User: The target is the ribonuclease P protein component from Zavarzinella.

Target sequence: MPRFRPYEHLRRAADFQAVYDRRRSAANGILVVYARENGMAYSRVGLSVSKKFGSAVRRNRIRRLLREAYRLSKEELPTGYDFVLVPRPRDDYALGDIRESLGKLVKQAVKKIEKDAQEPKPAEEPT

Starting minibinder: SQEEELKALEKFVDAIEDEKEMKKLVKYLQKKLDYAQANGMDETYVNDLTDIYGEAKRKLLEMDE

Co-folded model of the target and the binder:
């Protein structure tokens, strides 16, 4: 069984900030995935669950489902990225639907990042 | 209490519509989350701070579009 080790968890505010500031994401009706290249041999995952999702019990349940979906999918996903997963508020959700969305959205976000590497940015920008 | 503090921070995130004020709140939340983690504070509190920080940061990104 694939493992989701403690060092694979994104936790520090600076690391979340770096992911958000990279401004590369993909979304559907279930989930938003933000991504940033991290320069490591493995990927890390952080979670952010809106209070609008519901009670503490519901938010903890979606956190567990997101961690499980990632754990089961990680061998099929790109490595060397930091991801932030933001679930959209819903009345119901199933592990399979979350896992399918995760796989698609991670690949979409990473593809955008890989295109940046192929299209070098201008050396300077005016202020 | 921590619960009262978190509720107040959530209300600030919802109410602030000025970019400069939101930047200040995001910066405050970053420091608060870093402090909480460095000091091994309660995991539920850390998770809630992470969520509030995330909401504020995402709202700030929308303002900067």
């Amino acid at each position: 069984m694939p493992r989701f080790r403690p060092y694979e968890h994104l936790r520090r505010a600076a690391d979340f900030q770096a992911v958000y500031d990279r401004r590369r994401s993909a979304a559907n009706g279930i989930l938003v995935v933000y991504a940033r290249e991290n320069g490591m041999a493995y990927s890390r995952v952080g979670l952010s669950v809106s209070k609008k999702f519901g009670s503490a019990v519901r938010r903890n349940r979606i956190r567990r489902l997101l961690r499980e979906a990632y754990r089961l999918s990680k061998e099929e996903l790109p490595t060397g990225y930091d991801f932030v997963l933001v679930p959209r508020p819903r009345d119901d959700y199933a592990l399979g639907d979350i896992r399918e969305s995760l796989g698609k959205l991670v690949k979409q976000a990473v593809k955008k990042i890989e295109k940046d590497a192929q299209e070098p940015k201008p050396a300077e920008e005016p202020t | 209490s921590q619960e009262e503090e978190l509720k107040a921070l959530e209300k600030f995130v919802d109410a602030i519509e000025d970019e400069k004020e939101m930047k200040k709140l995001v910066k405050y939340l970053q420091k608060k989350l870093d402090y909480a983690q460095a000091n091994g504070m309660d995991e539920t509190y850390v998770n809630d701070l992470t969520d509030i920080y995330g909401e504020a940061k995402r709202k700030l990104l929308e303002m900067d579009e």

Expert: All structures and binding changes here are a computational model's predictions, not experimental observations.

User: The first trial makes R58I and D64K in the binder. R58 hydrogen-bonds to the target's Y20 and S48 and lies against Y20, Y34 and V86, while D64 forms a salt bridge with R23. What happens?

Expert: Predicted binding is greatly reduced, and the starting design remains the baseline. The model cannot place this binder reliably. Isoleucine lacks arginine's reach and hydrogen bonding, and lysine may repel the target's R23, so either could be responsible.

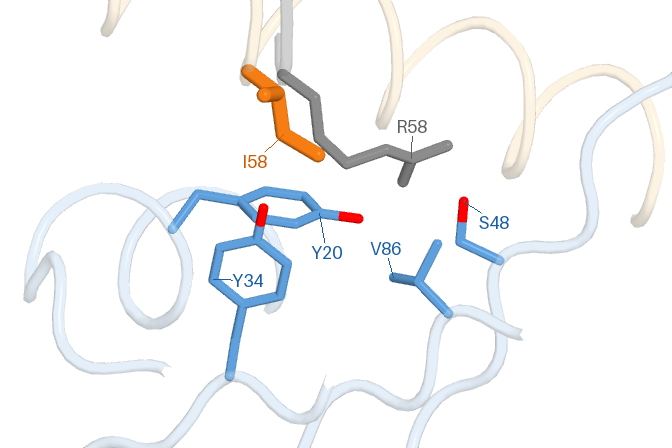
R58I near the target's Y20, Y34, S48 and V86, with the old side chain gray, the new one orange and target residues blue. Throughout, dashed lines are the polar contacts of just the one model drawn; only those that persist from model to model count as bonds in the text.

User: What about E10Y and Q30F? In helix 1, E10 pairs with the target's K51. In helix 2, Q30 touches A13 and hydrogen-bonds to Q17.

Expert: This ranks far better and becomes the baseline. Y10 rests against K51 without the salt bridge, and F30 covers the target's A13, A14 and Q17. A ring plausibly suits those small nonpolar alanines, though the mutations are not tested separately.

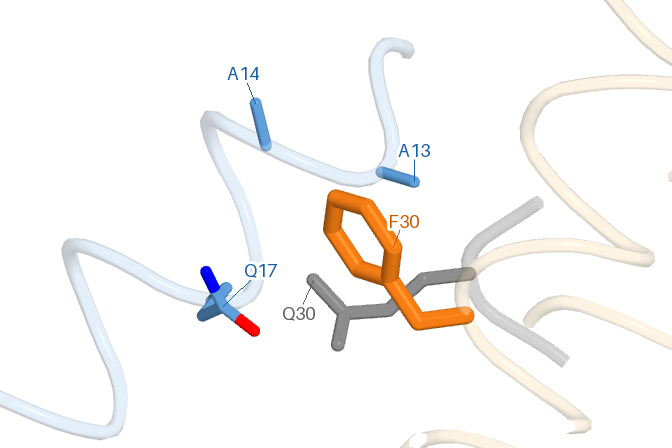
Q30F with the target's A13, A14 and Q17.

User: Next are N47T, R58F and L61I, all in helix 3. N47 grazes the target's R63, R58 bonds to Y20 and S48, and L61 leans on Y20.

Expert: The design ranks far worse and is dropped. T47 stays marginal, F58 only brushes the target's Y34, and I61 shifts to R23 and Y34. Losing R58's hydrogen bonds and the packing around Y20 probably hurts.

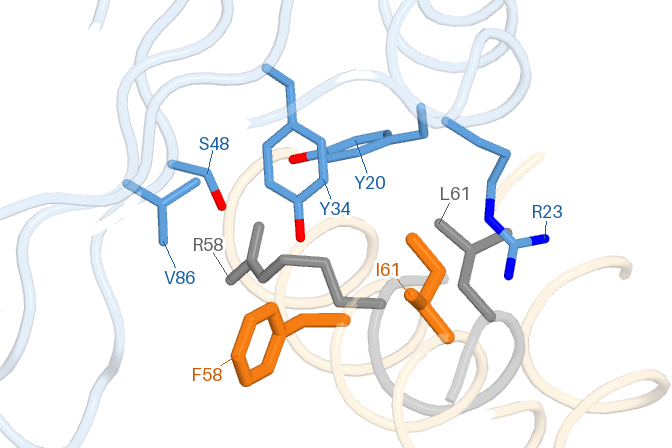
R58F and L61I with the target's Y20, R23, Y34, S48 and V86.

User: And Y10T with D64Q? Y10 touches the target's K51, and D64 pairs with R23.

Expert: Predicted binding is improved, and both mutations are kept. T10 still meets K51, Q64 hydrogen-bonds to R23, and the binder's D48 gains a salt bridge to K51. The smaller threonine may leave room for that pairing.

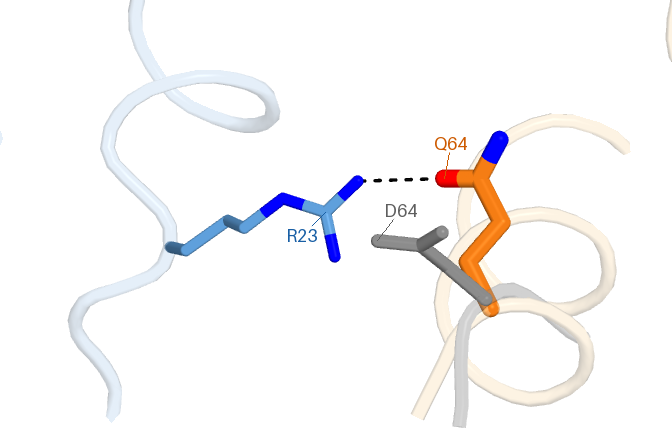
D64Q beside the target's R23.

User: How do L33M and Q37K fare? L33 touches the target's A13, while Q37 lies against R12 and hydrogen-bonds to the backbone of R11 and A13.

Expert: Predicted binding is essentially unchanged, so the baseline stays. M33 keeps the A13 contact. K37 lies along all three target residues but bonds only to R11's backbone, perhaps an even trade.

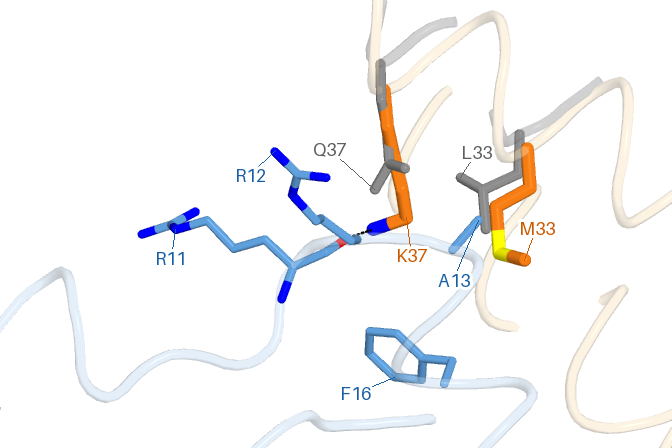
Q37K and L33M with the target's R11, R12, A13 and F16.

User: Suppose Q37Y is paired with R58A, replacing those backbone bonds and the arginine that reaches the target's Y20 and S48?

Expert: That is expected to reduce affinity, and neither is kept. Y37 rests on the target's R11 and R12 without hydrogen bonds, and A58 scarcely reaches Y34. Lost polar contacts at either site could explain it.

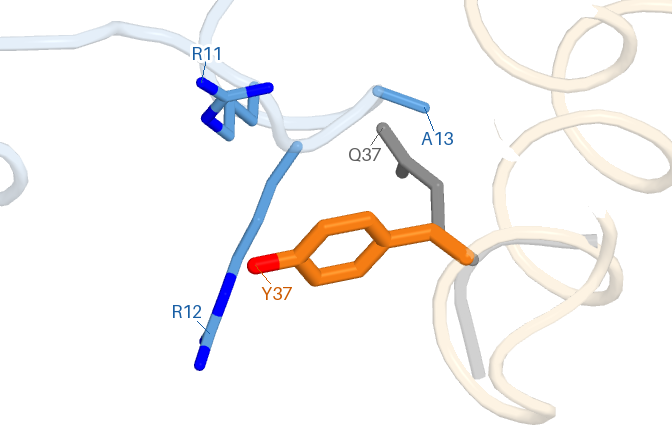
Q37Y with the target's R11, R12 and A13.

User: Now L33F, N47D and E55D. L33 contacts the target's A13, N47 skims R63, and E55 hardly meets S50 and K52.

Expert: These are expected to enhance affinity, and all enter the baseline. F33 reaches the target's F16 as well as A13, D47 settles against R63, and D55 hydrogen-bonds to S50. Aromatic packing and a closer polar fit may together outweigh the backbone bonds that the binder's Q37 loses.

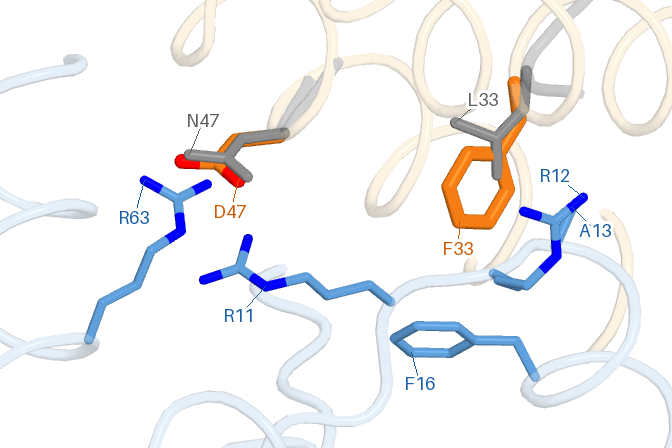
L33F and N47D with the target's R11, R12, A13, F16 and R63.

User: What of F30Q, Q37H and D47F? F30 covers the target's A13, A14 and Q17, Q37 now touches R11, and D47 meets R63.

Expert: The result ranks far worse and is discarded. H37 and F47 keep their partners, while Q30 regains its bond to Q17 but leaves A14. The binder's D51 also loses the target's S48. Reduced nonpolar cover at position 30 is one plausible cause.

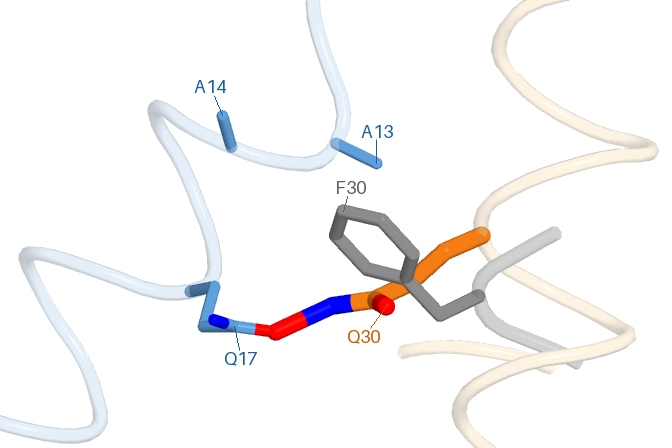
F30Q with the target's A13, A14 and Q17.

User: Then come D47E, R58Y and Q64N. D47 sits against the target's R63, R58 bonds to Y20 and S48, and Q64 bonds to R23.

Expert: Predicted binding falls sharply, so the baseline holds. E47 gains salt bridges to the target's R63 and R67, but Y58 only grazes Y34, and the shorter N64 hardly reaches R23. Tyrosine apparently cannot reproduce arginine's network.

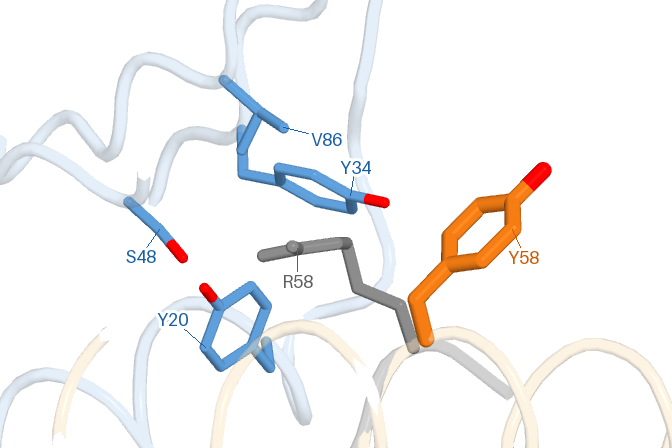
R58Y with the target's Y20, Y34, S48 and V86.

User: How about F30L, D47L and Y53H? F30 spans the target's A13, A14 and Q17, D47 touches R63, and Y53 rests on Y20.

Expert: This ranks worse and is set aside. H53 keeps Y20 and adds a hydrogen bond to Q17, but L30 misses A14 and L47 has little contact with R63. Leucine may be too small to stand in for the ring at 30.

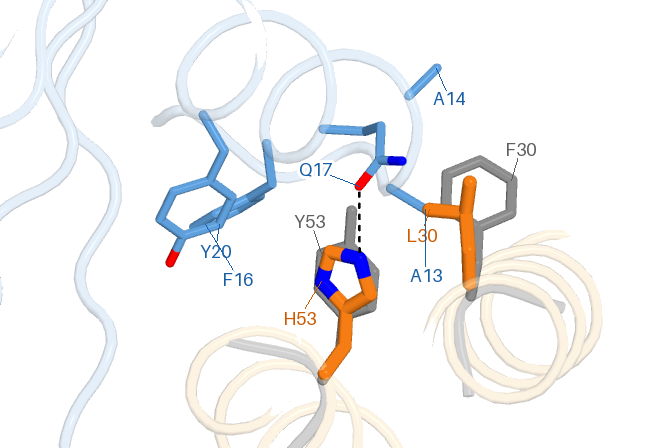
F30L and Y53H with the target's A13, A14, F16, Q17 and Y20.

User: What follows from F33V and D55L? F33 touches the target's A13 and F16, and D55 hydrogen-bonds to S50.

Expert: Predicted binding is reduced, and both are rejected. V33 retains only A13, and L55 has no stable partner. Valine is probably too short for F16, and leucine's side chain cannot hydrogen-bond.

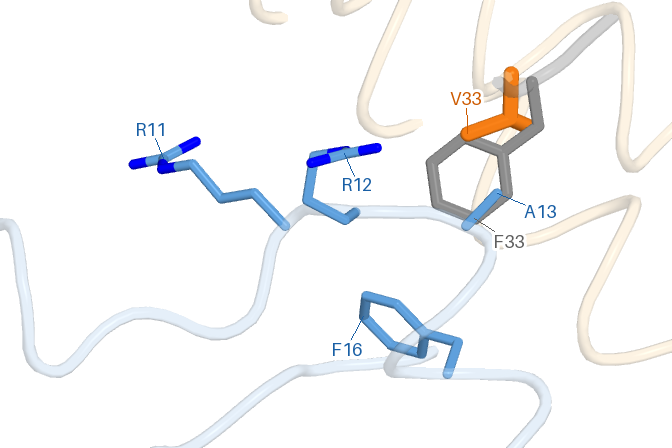
F33V with the target's R11, R12, A13 and F16.

User: And D55Q with L61D, where D55 bonds to the target's S50 and L61 leans on Y20?

Expert: The ranking is about level, and the baseline stays. Q55 only brushes S50. D61 pairs with the target's R23 but sits near the like-charged D21. Elsewhere, the binder's E3 and D47 gain salt bridges while D51 loses its bonds to the target's V49 and R63, so gains and losses may cancel.

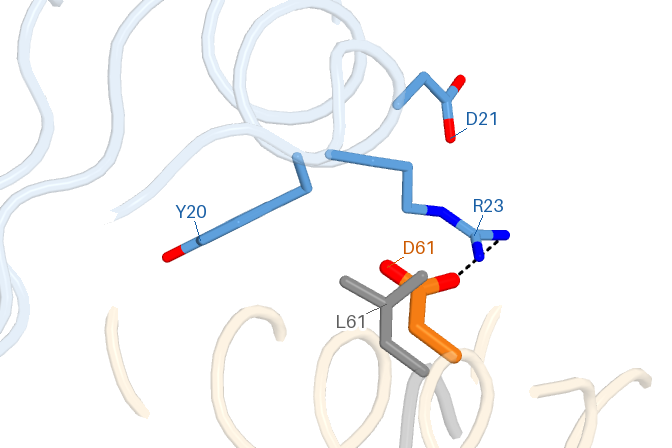
L61D with the target's Y20, D21 and R23.

User: Next, Q37W, I52Y and K57I. Q37 touches the target's R11, I52 touches K51, and K57 lies on Y20 while pairing with D21.

Expert: A large reduction in affinity is expected, and none carries forward. W37 meets R11 and R12, Y52 keeps K51, and I57 keeps Y20 but cannot pair with D21. That lost salt bridge is a candidate cause, as is the added bulk.

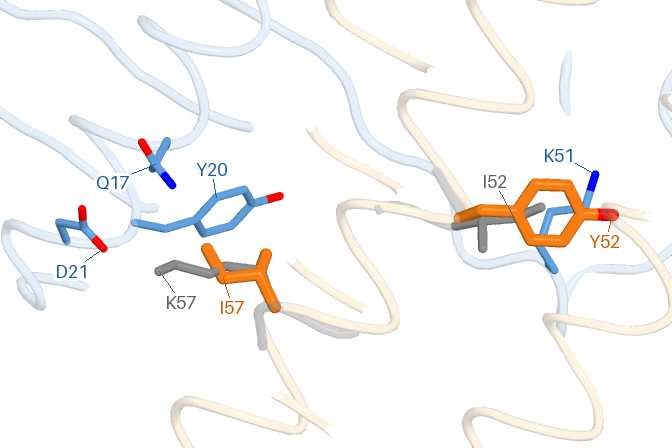
K57I and I52Y with the target's Q17, Y20, D21 and K51.

User: What do T10E and D47Y do? T10 contacts the target's K51, and D47 contacts R63.

Expert: They leave predicted binding about the same and are not adopted. E10 restores the salt bridge to K51, while Y47 lies against R63 and hydrogen-bonds to the target's R67. Both sites seem tolerant, unless opposing effects cancel.

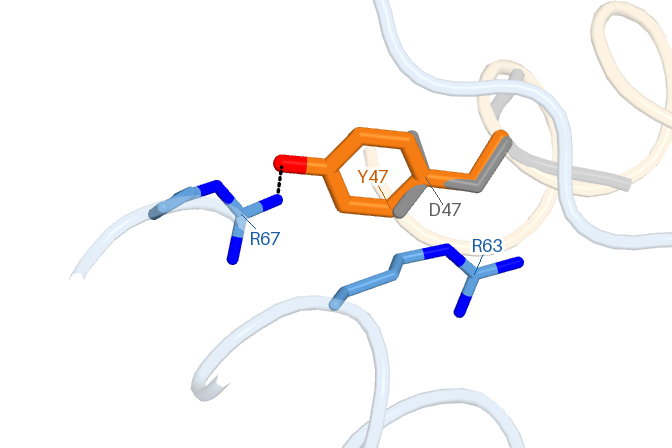
D47Y with the target's R63 and R67.

User: Consider F30K, D47N and D55E. F30 covers the target's A13, A14 and Q17, D47 meets R63, and D55 bonds to S50.

Expert: This ranks far below the baseline, which stands. N47 and E55 preserve their contacts, but K30 loses A14, as glutamine and leucine do. Its positive charge may also be unwelcome on this arginine-rich target.

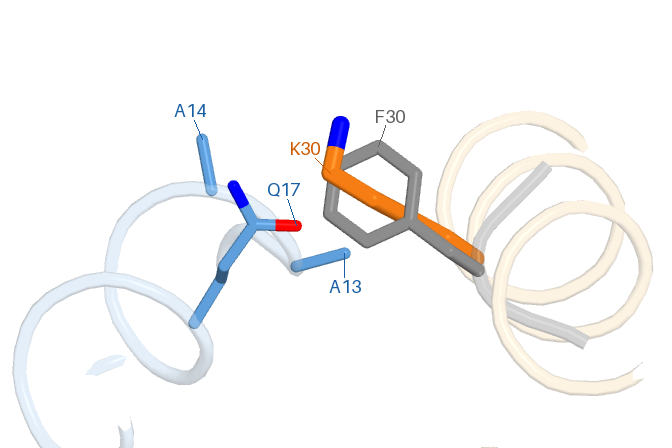
F30K with the target's A13, A14 and Q17.

User: What about D34S, D47P and L61S? The binder's D34 touches the target's A13, D47 touches R63, and L61 touches Y20.

Expert: Predicted binding is much reduced, and the set is dropped. S34 and P47 barely reach their partners, and S61 leaves Y20 for a faint contact with R23. Besides this thinner packing, proline may disturb helix 3.

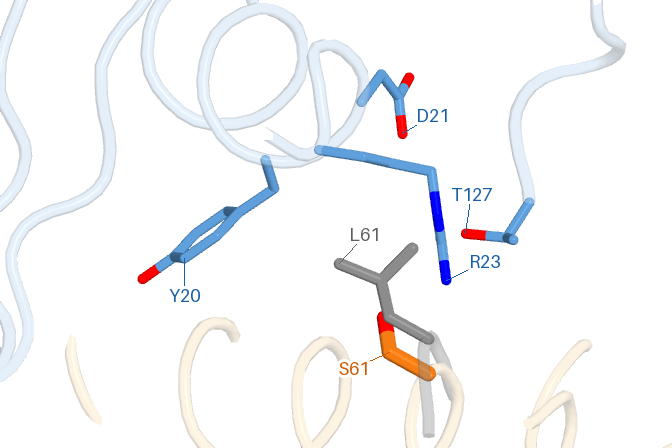
L61S near the target's Y20, D21 and R23.

User: And Y53I with L61K? Both original residues rest on the target's Y20.

Expert: The pair ranks far worse and is not kept. No dependable binding arrangement emerges, so the new contacts are unknown. Weaker packing around Y20, or repulsion between K61 and the target's R23, could contribute.

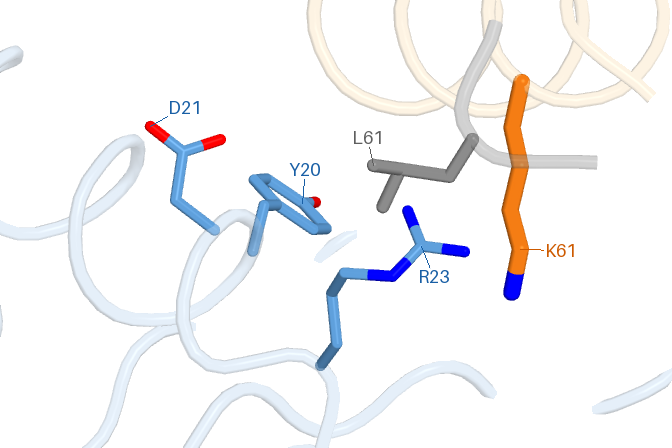
L61K near the target's Y20, D21 and R23.

User: How do F33R and D34G do? F33 touches the target's A13 and F16, and D34 touches A13.

Expert: They are expected to reduce affinity greatly, so the baseline is retained. R33 keeps A13 and bonds to the backbone of the target's R11 but loses F16, and G34 makes no lasting contact. Lost aromatic packing and glycine's tendency to loosen helices are both plausible reasons.

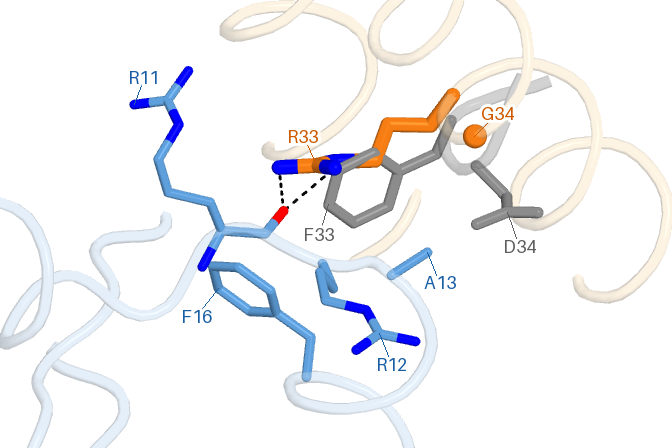
F33R and D34G with the target's R11, R12, A13 and F16.

User: Which design is best overall, and what does this target want?

Expert: The design from trial 7 ranks best, far above the start, with a confidently predicted interface. It carries E10T, Q30F, L33F, N47D, E55D and D64Q.

Final sequence: SQEEELKALTKFVDAIEDEKEMKKLVKYLFKKFDYAQANGMDETYVDDLTDIYGDAKRKLLEMQE

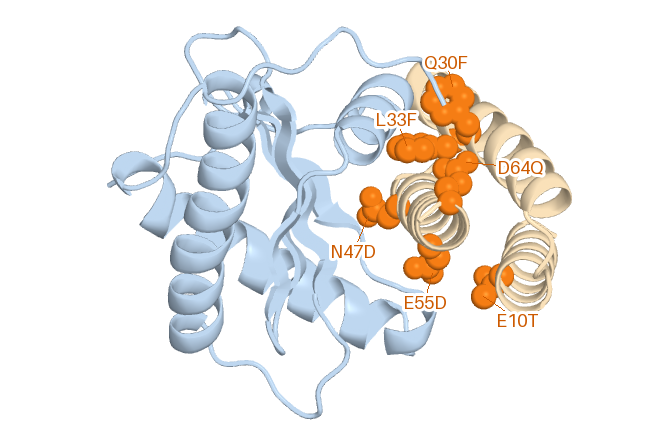
The final complex, with the target pale blue, the binder pale orange and side chains that differ from the start as orange spheres.

Every trial combines mutations, so individual roles are inferred. On helix 2, the predictions favor phenylalanines at 30 and 33, covering the target's A13, A14, F16 and Q17.

On helix 3, they favor R58 reaching the target's Y20 and S48, since every design replacing it ranks worse. Around it, Y53, K57 and L61 lie against Y20, and K57 pairs with the target's D21. The binder's acidic D48 and D51, never mutated, meet the target's K51, R59 and R63, while polar D55 and Q64 hydrogen-bond to S50 and R23. Binder positions 10 and 47 appear more flexible.

The predictions argue against smaller or positively charged residues at 30 and 33, helix-weakening proline or glycine, lysine near the target's R23, and giving up the contacts of K57 or R58 for hydrophobic side chains.